Interviewer: The target is a protein from Cyclophyllidea, an order of tapeworms, with a fatty acid-binding protein domain. The binder is a 65-residue minibinder.

The target sequence is: MEKFLGIWKVESNEDFHKFLNHFGVPSPLARLVASFGSTTEFSRIDENTYEIAISSVKGKTQAAFKLGEEFNEKCSGDTLLKSKITIDNGVMKHFQYGGNDDITTTRTINGELMTVIYNVGDLTCSRIYKRCTK

The starting binder is: NDFTIEELERMIRQLRRILRNLYARLRYMKRTGSADEARVRRAIEFIIFALEVLIYALKEKRKRQ

Co-folded model of the target and the binder:
């Protein structure tokens, strides 16, 4: 977990507009929306509890979690959906459960870069984040 | 690279139609307990954000004209 702590800003993407198309944003608008930045922050709350905060095209969210334990994430107003974050061999997997539309996000770090791979159904796309100081 | 005022207005109308349809689907799914509710809620979030982007862009374009 320690390697993931800090603030990360999106620097580039590959096919992220396709992820937006999956959720109903039509082209060419999806490309415009995909050009908007995203910031992910991981922080430690206490010995075994962390926080993920995401500012993205979906707005701003934050949630507290423990590795390997299900937690609630906000979706569309006050509705909470189940999620889980695990780390195995330096690879973070973030599961967002949604019945027939589960999202799996894989995060890996190489130096100052974090590669983020999104999977939903048959769709795969990615973004590259760079560590930042604020 | 920029969209015209007319193009932005058309896209906003399209997104509002999509959003109305998504809310209707959500109401039906809540009454029937569909496993697809999360997908529809996620779609609503992205459509609302896309609308906010377009409305901002339209306001900025109108200021220059």
């Amino acid at each position: 977990m320690e390697k993931f702590l800090g603030i990360w800003k999106v620097e580039s993407n590959e096919d992220f507009h396709k992820f937006l198309n999956h959720f109903g944003v039509p082209s060419p608008l999806a490309r415009l929306v995909a050009s908007f930045g995203s910031t992910t922050e991981f922080s430690r709350i206490d010995e075994n509890t962390y926080e993920i905060a995401i500012s993205s095209v979906k707005g701003k969210t934050q949630a507290a979690f423990k590795l390997g334990e299900e937690f609630n994430e906000k979706c569309s107003g006050d509705t909470l959906l189940k999620s889980k974050i695990t780390i195995d061999n330096g690879v973070m997997k973030h599961f967002q459960y949604g019945g027939n539309d589960d999202i799996t996000t894989t995060r890996t770090i190489n130096g100052e870069l974090m590669t983020v791979i999104y999977n939903v159904g048959d769709l795969t796309c990615s973004r590259i984040y760079k560590r930042c100081t604020k | 690279n920029d969209f015209t005022i007319e193009e932005l207005e058309r896209m906003i109308r399209q997104l509002r139609r999509i959003l109305r349809n998504l809310y209707a689907r959500l109401r039906y799914m809540k009454r029937t307990g569909s496993a697809d509710e999360a997908r529809v809620r996620r779609a609503i979030e992205f459509i609302i954000f896309a609308l906010e982007v377009l409305i901002y862009a339209l306001k900025e374009k109108r200021k220059r004209q």

What does the site look like?

Designer: It has a hydrophobic face, formed largely by the target's helical residues Phe19, Leu20, Phe23, Leu29, Leu32 and Val33, and a more polar region around Ser76, Thr79 and Asp101. The binder meets both mainly through its second helix. All structures and effects here are computed rather than measured, with each outcome drawn from a comparison of predicted interfaces. Each design is judged against the template, meaning the best binder so far.

Interviewer: Is the Phe3Met design a weaker or stronger partner for the target?

Designer: Much weaker, the prediction says. Phe3, in the binder's opening loop, rests against the target's Pro28 and Leu32. With methionine, the binder has no reliable placement. A flexible chain may be a poor substitute for a broad ring on this patch.

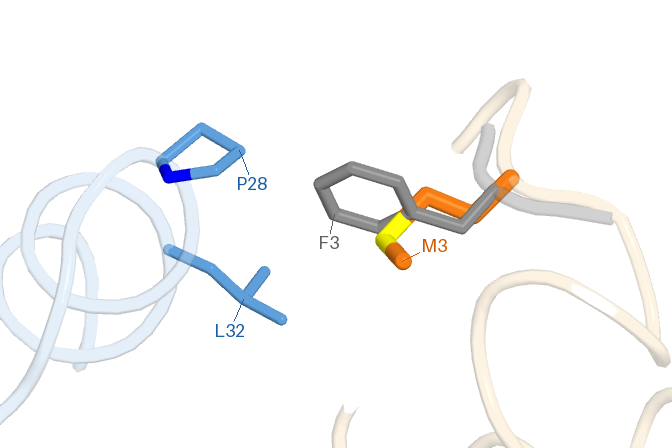
Phe3Met is overlaid on the template's pose near target Pro28 and Leu32, with the old side chain gray, the new one orange and target residues blue. Here and below, any dashes link polar atoms that lie close in one sampled model; some don't hold up in repeat predictions, and the text doesn't count them.

Interviewer: Would the binder bind better or worse after Phe46Gln?

Designer: Far worse, as modelled. Phe46, on the second helix, nestles among the target's Phe19, Leu20 and Phe23. Glutamine leaves the complex uncertain, probably because a polar amide is ill suited to that oily cluster.

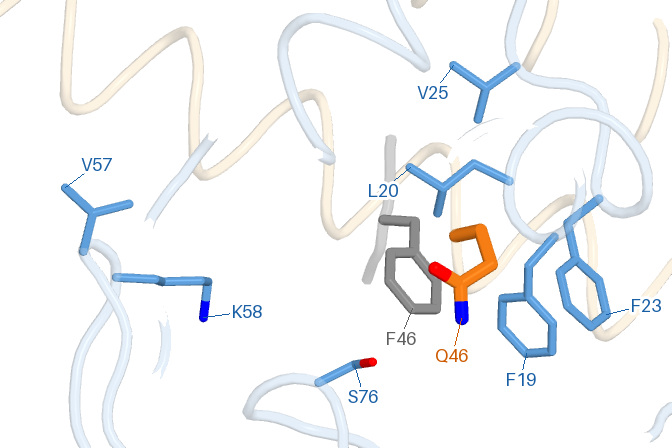
Phe46Gln is shown with target Phe19, Leu20 and Phe23.

Interviewer: Suppose Gln14Leu is introduced. What happens to binding?

Designer: Predicted binding decreases sharply. Gln14, on the first helix, only grazes the target's Pro26, yet the leucine design cannot be positioned with confidence. That faint contact doesn't explain so large a loss.

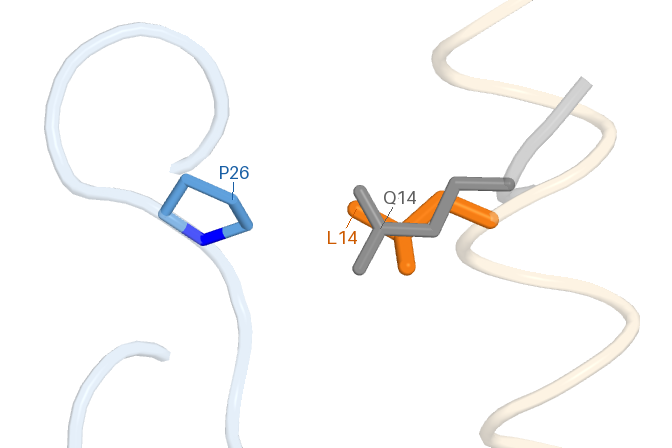
Gln14Leu is shown beside target Pro26.

Interviewer: What is the impact of Phe46Pro on binding strength?

Designer: Computed binding strength falls steeply. The ring that meets the target's Phe19, Leu20 and Phe23 is gone, and no dependable arrangement emerges. Proline also lacks a backbone amide hydrogen, so it may distort the second helix.

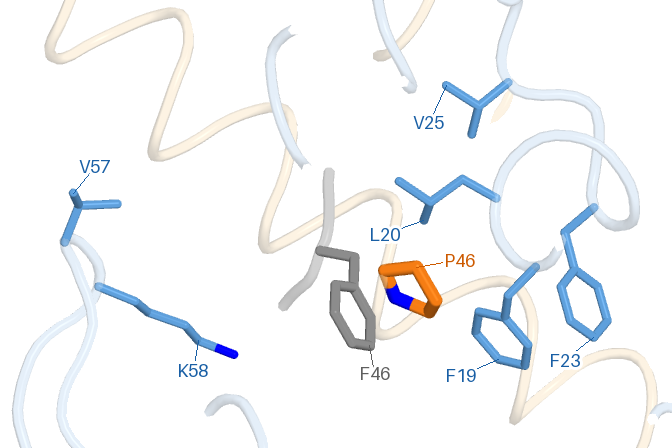
Phe46Pro appears among target Phe19, Leu20 and Phe23.

Interviewer: Does Phe3Ile hurt binding?

Designer: Yes, it is predicted to hurt. Isoleucine loses the target's Pro28 and scarcely reaches Leu32. Other contacts rearrange: binder Glu52 gains a salt bridge to target Lys58, while binder Arg41 loses its hydrogen bond to target Thr79. Taken with methionine, this suggests that hydrophobicity alone isn't enough at position 3.

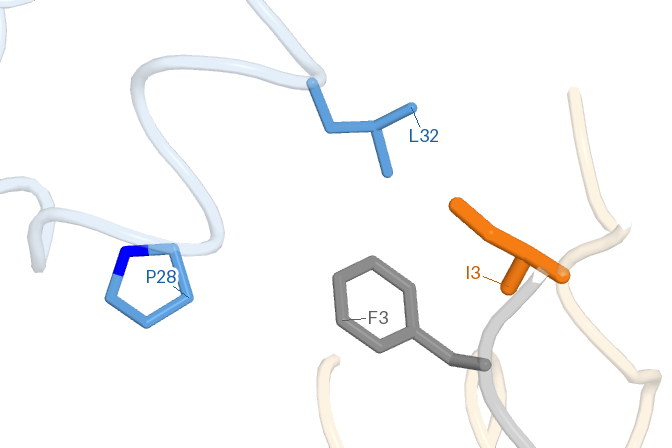
Phe3Ile is shown with target Pro28 and Leu32.

Interviewer: Is the Glu45Gln design a weaker or stronger partner?

Designer: Weaker, by prediction. Glu45, on the second helix, lies against the target's Cys75 and Ser76 and hydrogen-bonds to the Ser76 backbone. Glutamine keeps the packing and adds target Thr79, but that hydrogen bond disappears, as does the one from binder Arg41 to Thr79. The charged carboxylate is plausibly the better acceptor here.

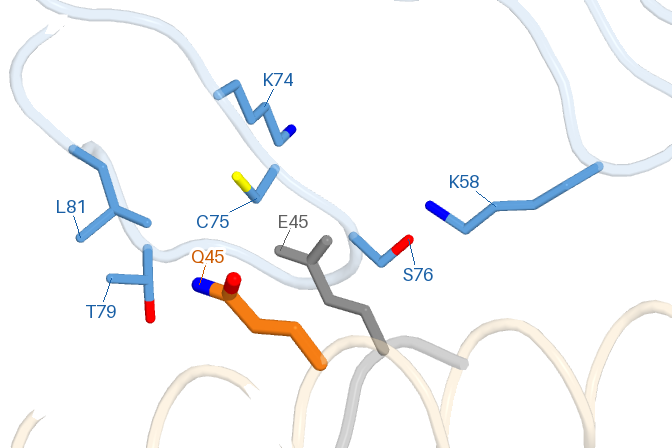
Glu45Gln is shown with target Cys75, Ser76 and Thr79.

Interviewer: Would binding be better or worse after Leu54Trp?

Designer: It is expected to be much worse. Leu54, on the second helix, sits against the target's Leu29. Tryptophan yields no trustworthy docking, perhaps because its double ring is too bulky for that space.

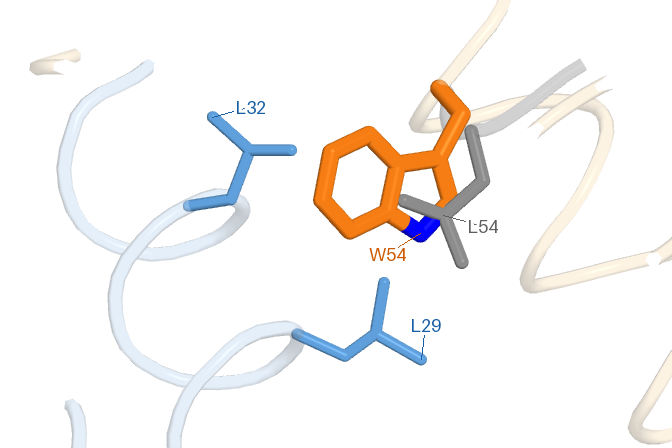
Leu54Trp appears beside target Leu29 and Leu32.

Interviewer: What happens to binding with Leu15Ala?

Designer: Modelled binding decreases. Leu15 reaches from the first helix to the target's Pro26 and Leu29, whereas alanine just brushes Leu29. Binder Ala50 and Leu54 pick up contacts, but Phe3, Ala38 and Arg41 lose some. Leucine's length seems to help seat the binder on this hydrophobic patch.

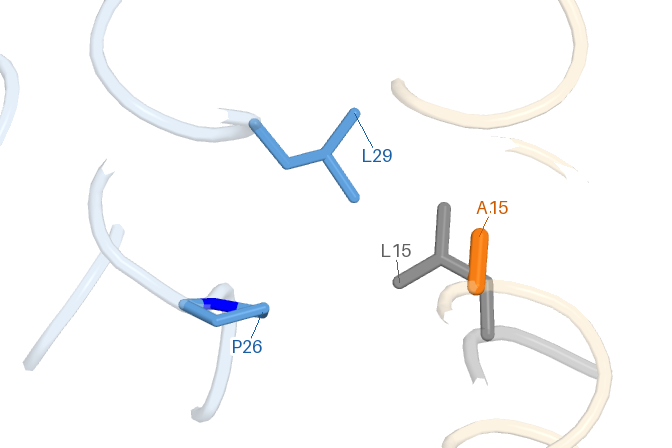
Leu15Ala is shown with target Pro26 and Leu29.

Interviewer: How does Arg42Ser affect binding strength?

Designer: Predicted strength drops greatly. Arg42, on the second helix, lies along the target's Phe23 and Ile103 and hydrogen-bonds to the backbone of Tyr97 and Asp101. With serine, the binder's position is unresolved. So short a side chain presumably cannot reach either set of partners.

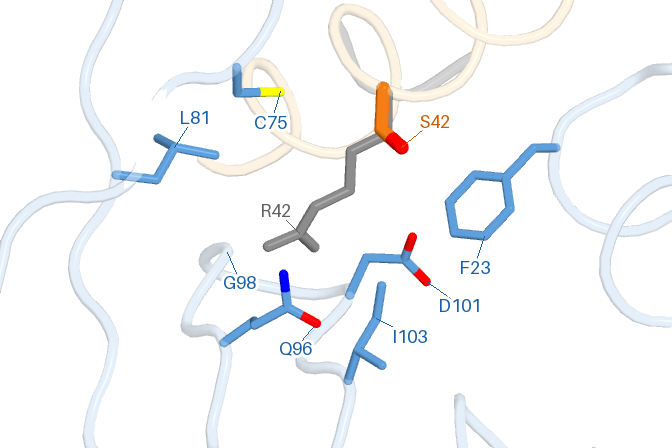
Arg42Ser is overlaid on the template's pose near target Phe23, Asp101 and Ile103.

Interviewer: Does Phe49Glu hurt binding?

Designer: Yes, badly, in the prediction. Phe49, on the second helix, covers the target's Val33 and Val57. Glutamate gives no convincing complex, likely because burying a charge against valines is costly.

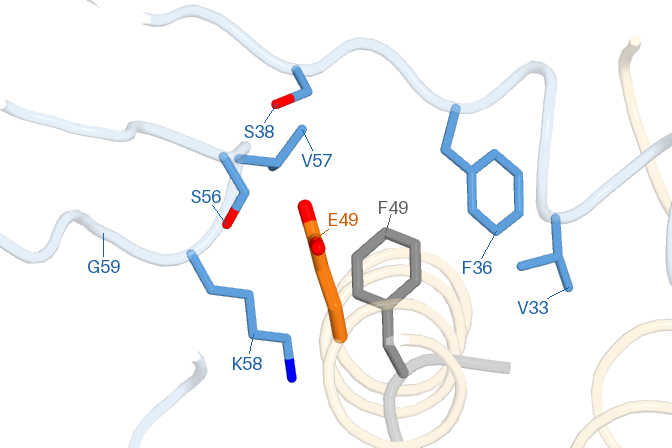
Phe49Glu is shown with target Val33, Phe36 and Val57.

Interviewer: Does Ile18Tyr make a weaker or stronger partner?

Designer: Apparently neither, as computed. Ile18, on the first helix, has no consistent contact with the target, and tyrosine merely skims the target's Gly24. The ring seems to find little to hold, and the starting binder remains the template.

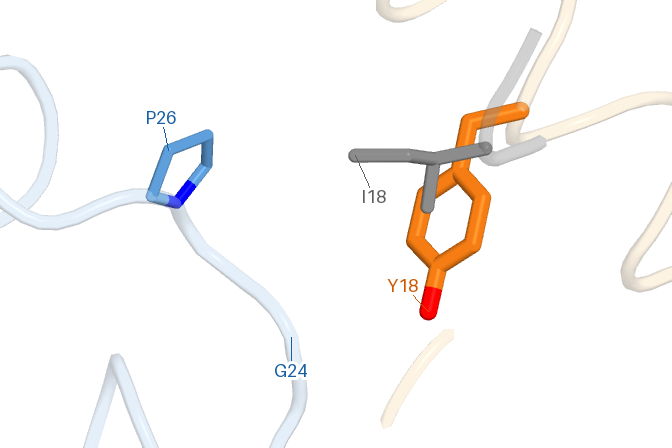
Ile18Tyr appears near target Gly24 and Pro26.

Interviewer: Would the binder bind better or worse after Phe46Tyr?

Designer: Better, the prediction says. Tyrosine keeps the contacts with the target's Phe19, Leu20 and Phe23. Nearby, binder Phe49 gains target Ser56 and binder Ala50 gains target Val33, while binder Glu45 loses its packing against target Ser76. Considering glutamine and proline too, this position appears to need an aromatic ring, though no specific contact explains the hydroxyl's benefit. This design becomes the template.

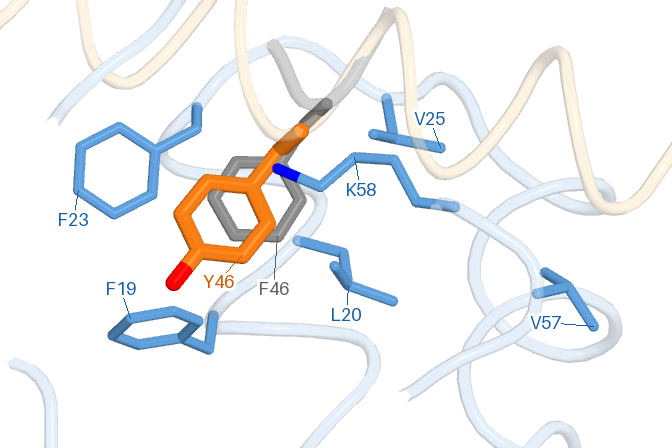
Phe46Tyr is shown among target Phe19, Leu20 and Phe23.

Interviewer: Suppose Arg39His is added. What happens to binding?

Designer: Predicted binding increases. In the template, Arg39 on the second helix forms a salt bridge with the target's Asp101. Histidine hydrogen-bonds to that aspartate instead and also leans on the target's His22 and Phe23. Binder Ala35 gains a backbone hydrogen bond with target Asn100. A compact polar ring may suit this spot because it serves both acidic and aromatic neighbours. The replacement is carried forward.

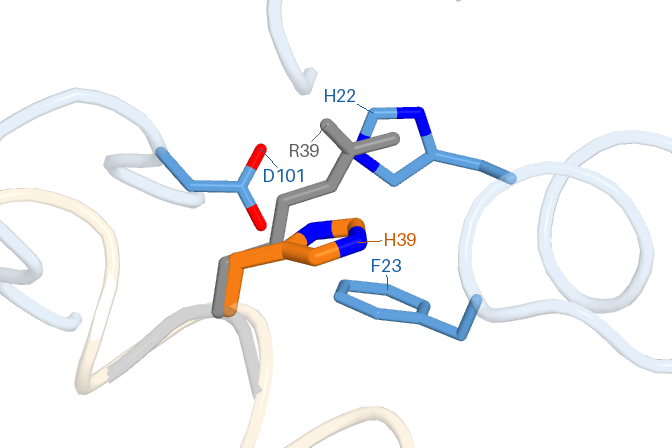
Arg39His is shown with target His22, Phe23 and Asp101.

Interviewer: What is the impact of Met11Trp on binding strength?

Designer: Computed strength increases. Met11, on the first helix, hardly reaches the target's Leu29, while tryptophan spreads across Pro26, Pro28 and Leu29. Binder Phe3 trades target Pro28 for Leu29, and binder Asn1 and Phe49 add contacts. Aromatic faces often stack well against prolines, which may account for the gain. Trp11 joins the template.

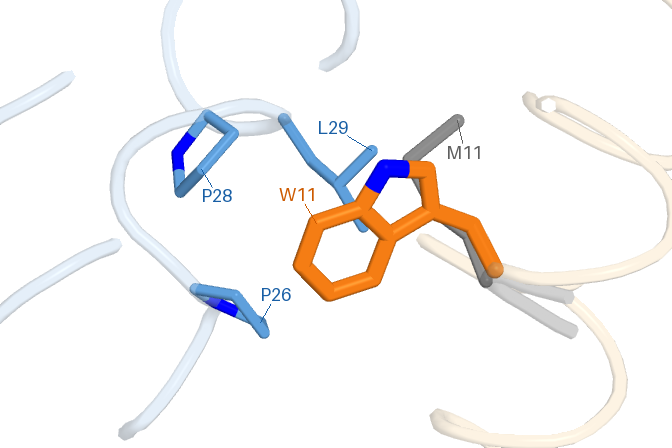
Met11Trp appears with target Pro26, Pro28 and Leu29.

Interviewer: Does Arg42Leu hurt binding?

Designer: Yes, severely, as modelled. In this template, Arg42 contacts the target's Phe23, Gln96 and Ile103 and hydrogen-bonds to the backbone of Gln96, Tyr97 and Asp101. Leucine meets target Phe19 instead, and the binder shifts, losing contacts at its Asn1, Phe3 and Trp11. As with serine, the likely problem is the loss of arginine's reach and hydrogen-bond donors.

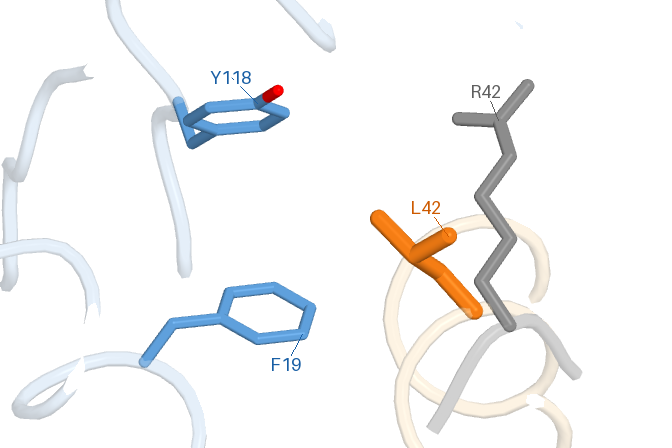
Arg42Leu is shown near target Phe19 and Tyr118, with the template overlaid on this design's pose.

Interviewer: Is the Asp36Glu design a weaker or stronger partner?

Designer: Neither, by prediction. Asp36, on the second helix, hydrogen-bonds to the target's Asn100, which the longer glutamate only brushes. That bond seems dispensable, and the template keeps aspartate.

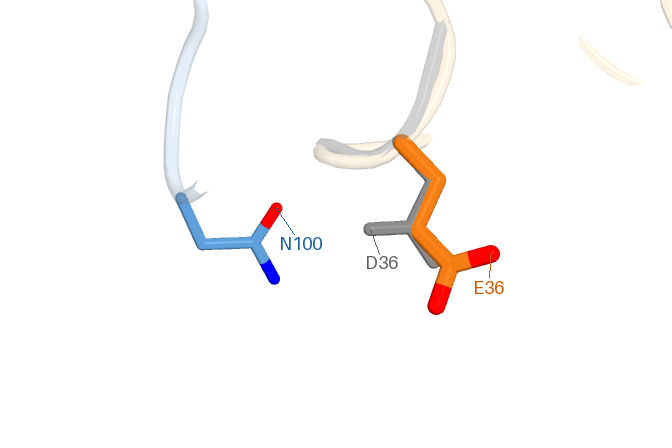
Asp36Glu is shown beside target Asn100.

Interviewer: Would binding be better or worse after Glu52Ala?

Designer: It is expected to be similar. Glu52, on the second helix, touches the target's Val57 and Lys58, and alanine retains only Val57. The lysine contact apparently contributes little. The template is unchanged.

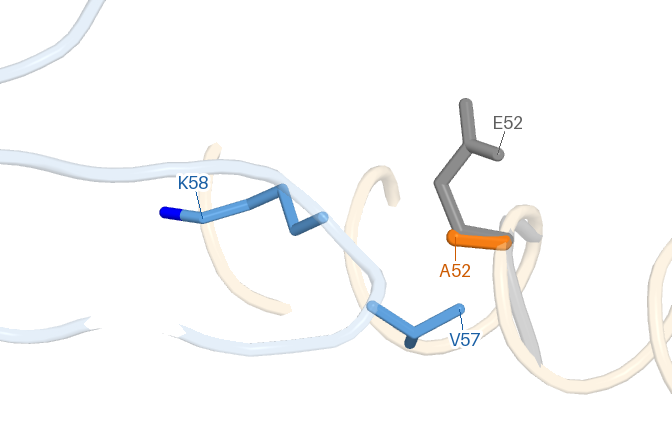
Glu52Ala appears with target Val57 and Lys58.

Interviewer: What happens to binding with Ile48Glu?

Designer: Predicted binding stays about level. Ile48, on the second helix, rests against the target's Lys58. Glutamate keeps that contact and adds a salt bridge, with some packing gained and lost elsewhere. The cost of drawing the charges out of water may cancel their attraction. The replacement isn't kept.

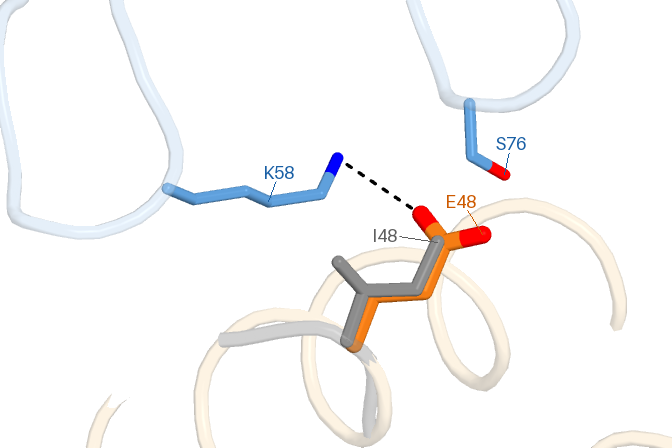
Ile48Glu is shown with target Lys58 and Ser76.

Interviewer: How does Ala50Tyr affect binding strength?

Designer: Modelled strength decreases greatly. Ala50, on the second helix, fits against the target's Val25 and Val33. Tyrosine leaves the binder without a credible placement, probably because there is no room for its ring.

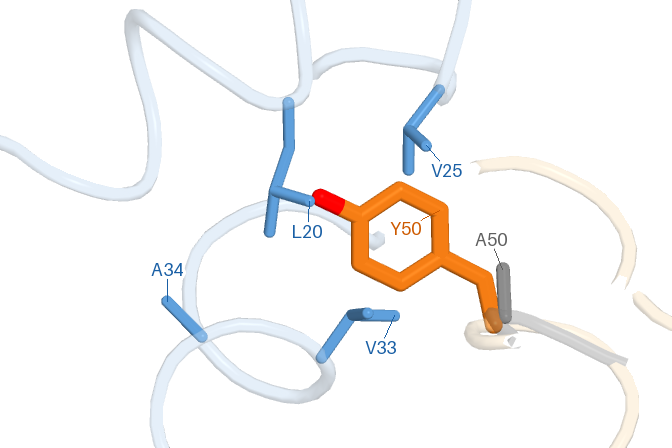
Ala50Tyr is overlaid on the template's pose near target Leu20, Val25 and Val33.

Interviewer: Which design is best overall?

Designer: Met11Trp/Arg39His/Phe46Tyr, which is predicted to bind far better than the starting binder and has a confidently modelled interface.

Its sequence is: NDFTIEELERWIRQLRRILRNLYARLRYMKRTGSADEAHVRRAIEYIIFALEVLIYALKEKRKRQ

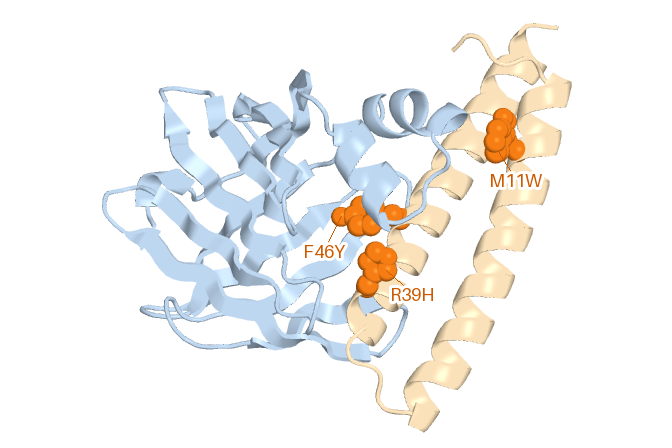
The whole complex shows the target in pale blue and the binder in pale orange, with the Met11Trp/Arg39His/Phe46Tyr side chains as orange spheres.

Interviewer: So what does this target want from a binder?

Designer: The predictions favor aromatic side chains across its hydrophobic face. That means a ring at binder position 46, preferably tyrosine, against target Phe19, Leu20 and Phe23, and binder Phe49 against target Val33 and Val57. Binder Phe3 and Trp11, helped by Leu15, cover the target's stretch from Pro26 to Leu32.

On the polar side, they favor side chains that both pack and hydrogen-bond: binder Arg42 and Glu45 reaching the target's backbone, and binder His39 between target Asp101, His22 and Phe23.

They argue against bulky rings in place of binder Ala50 or Leu54, a negative charge at 49, glutamine or proline at 46, and smaller side chains at 3, 15 or 42. Leucine at 14 is also disfavored, for unclear reasons. Binder positions 18, 36, 48 and 52 tolerate the replacement tried at each, but even an added salt bridge at 48 brings no clear predicted gain.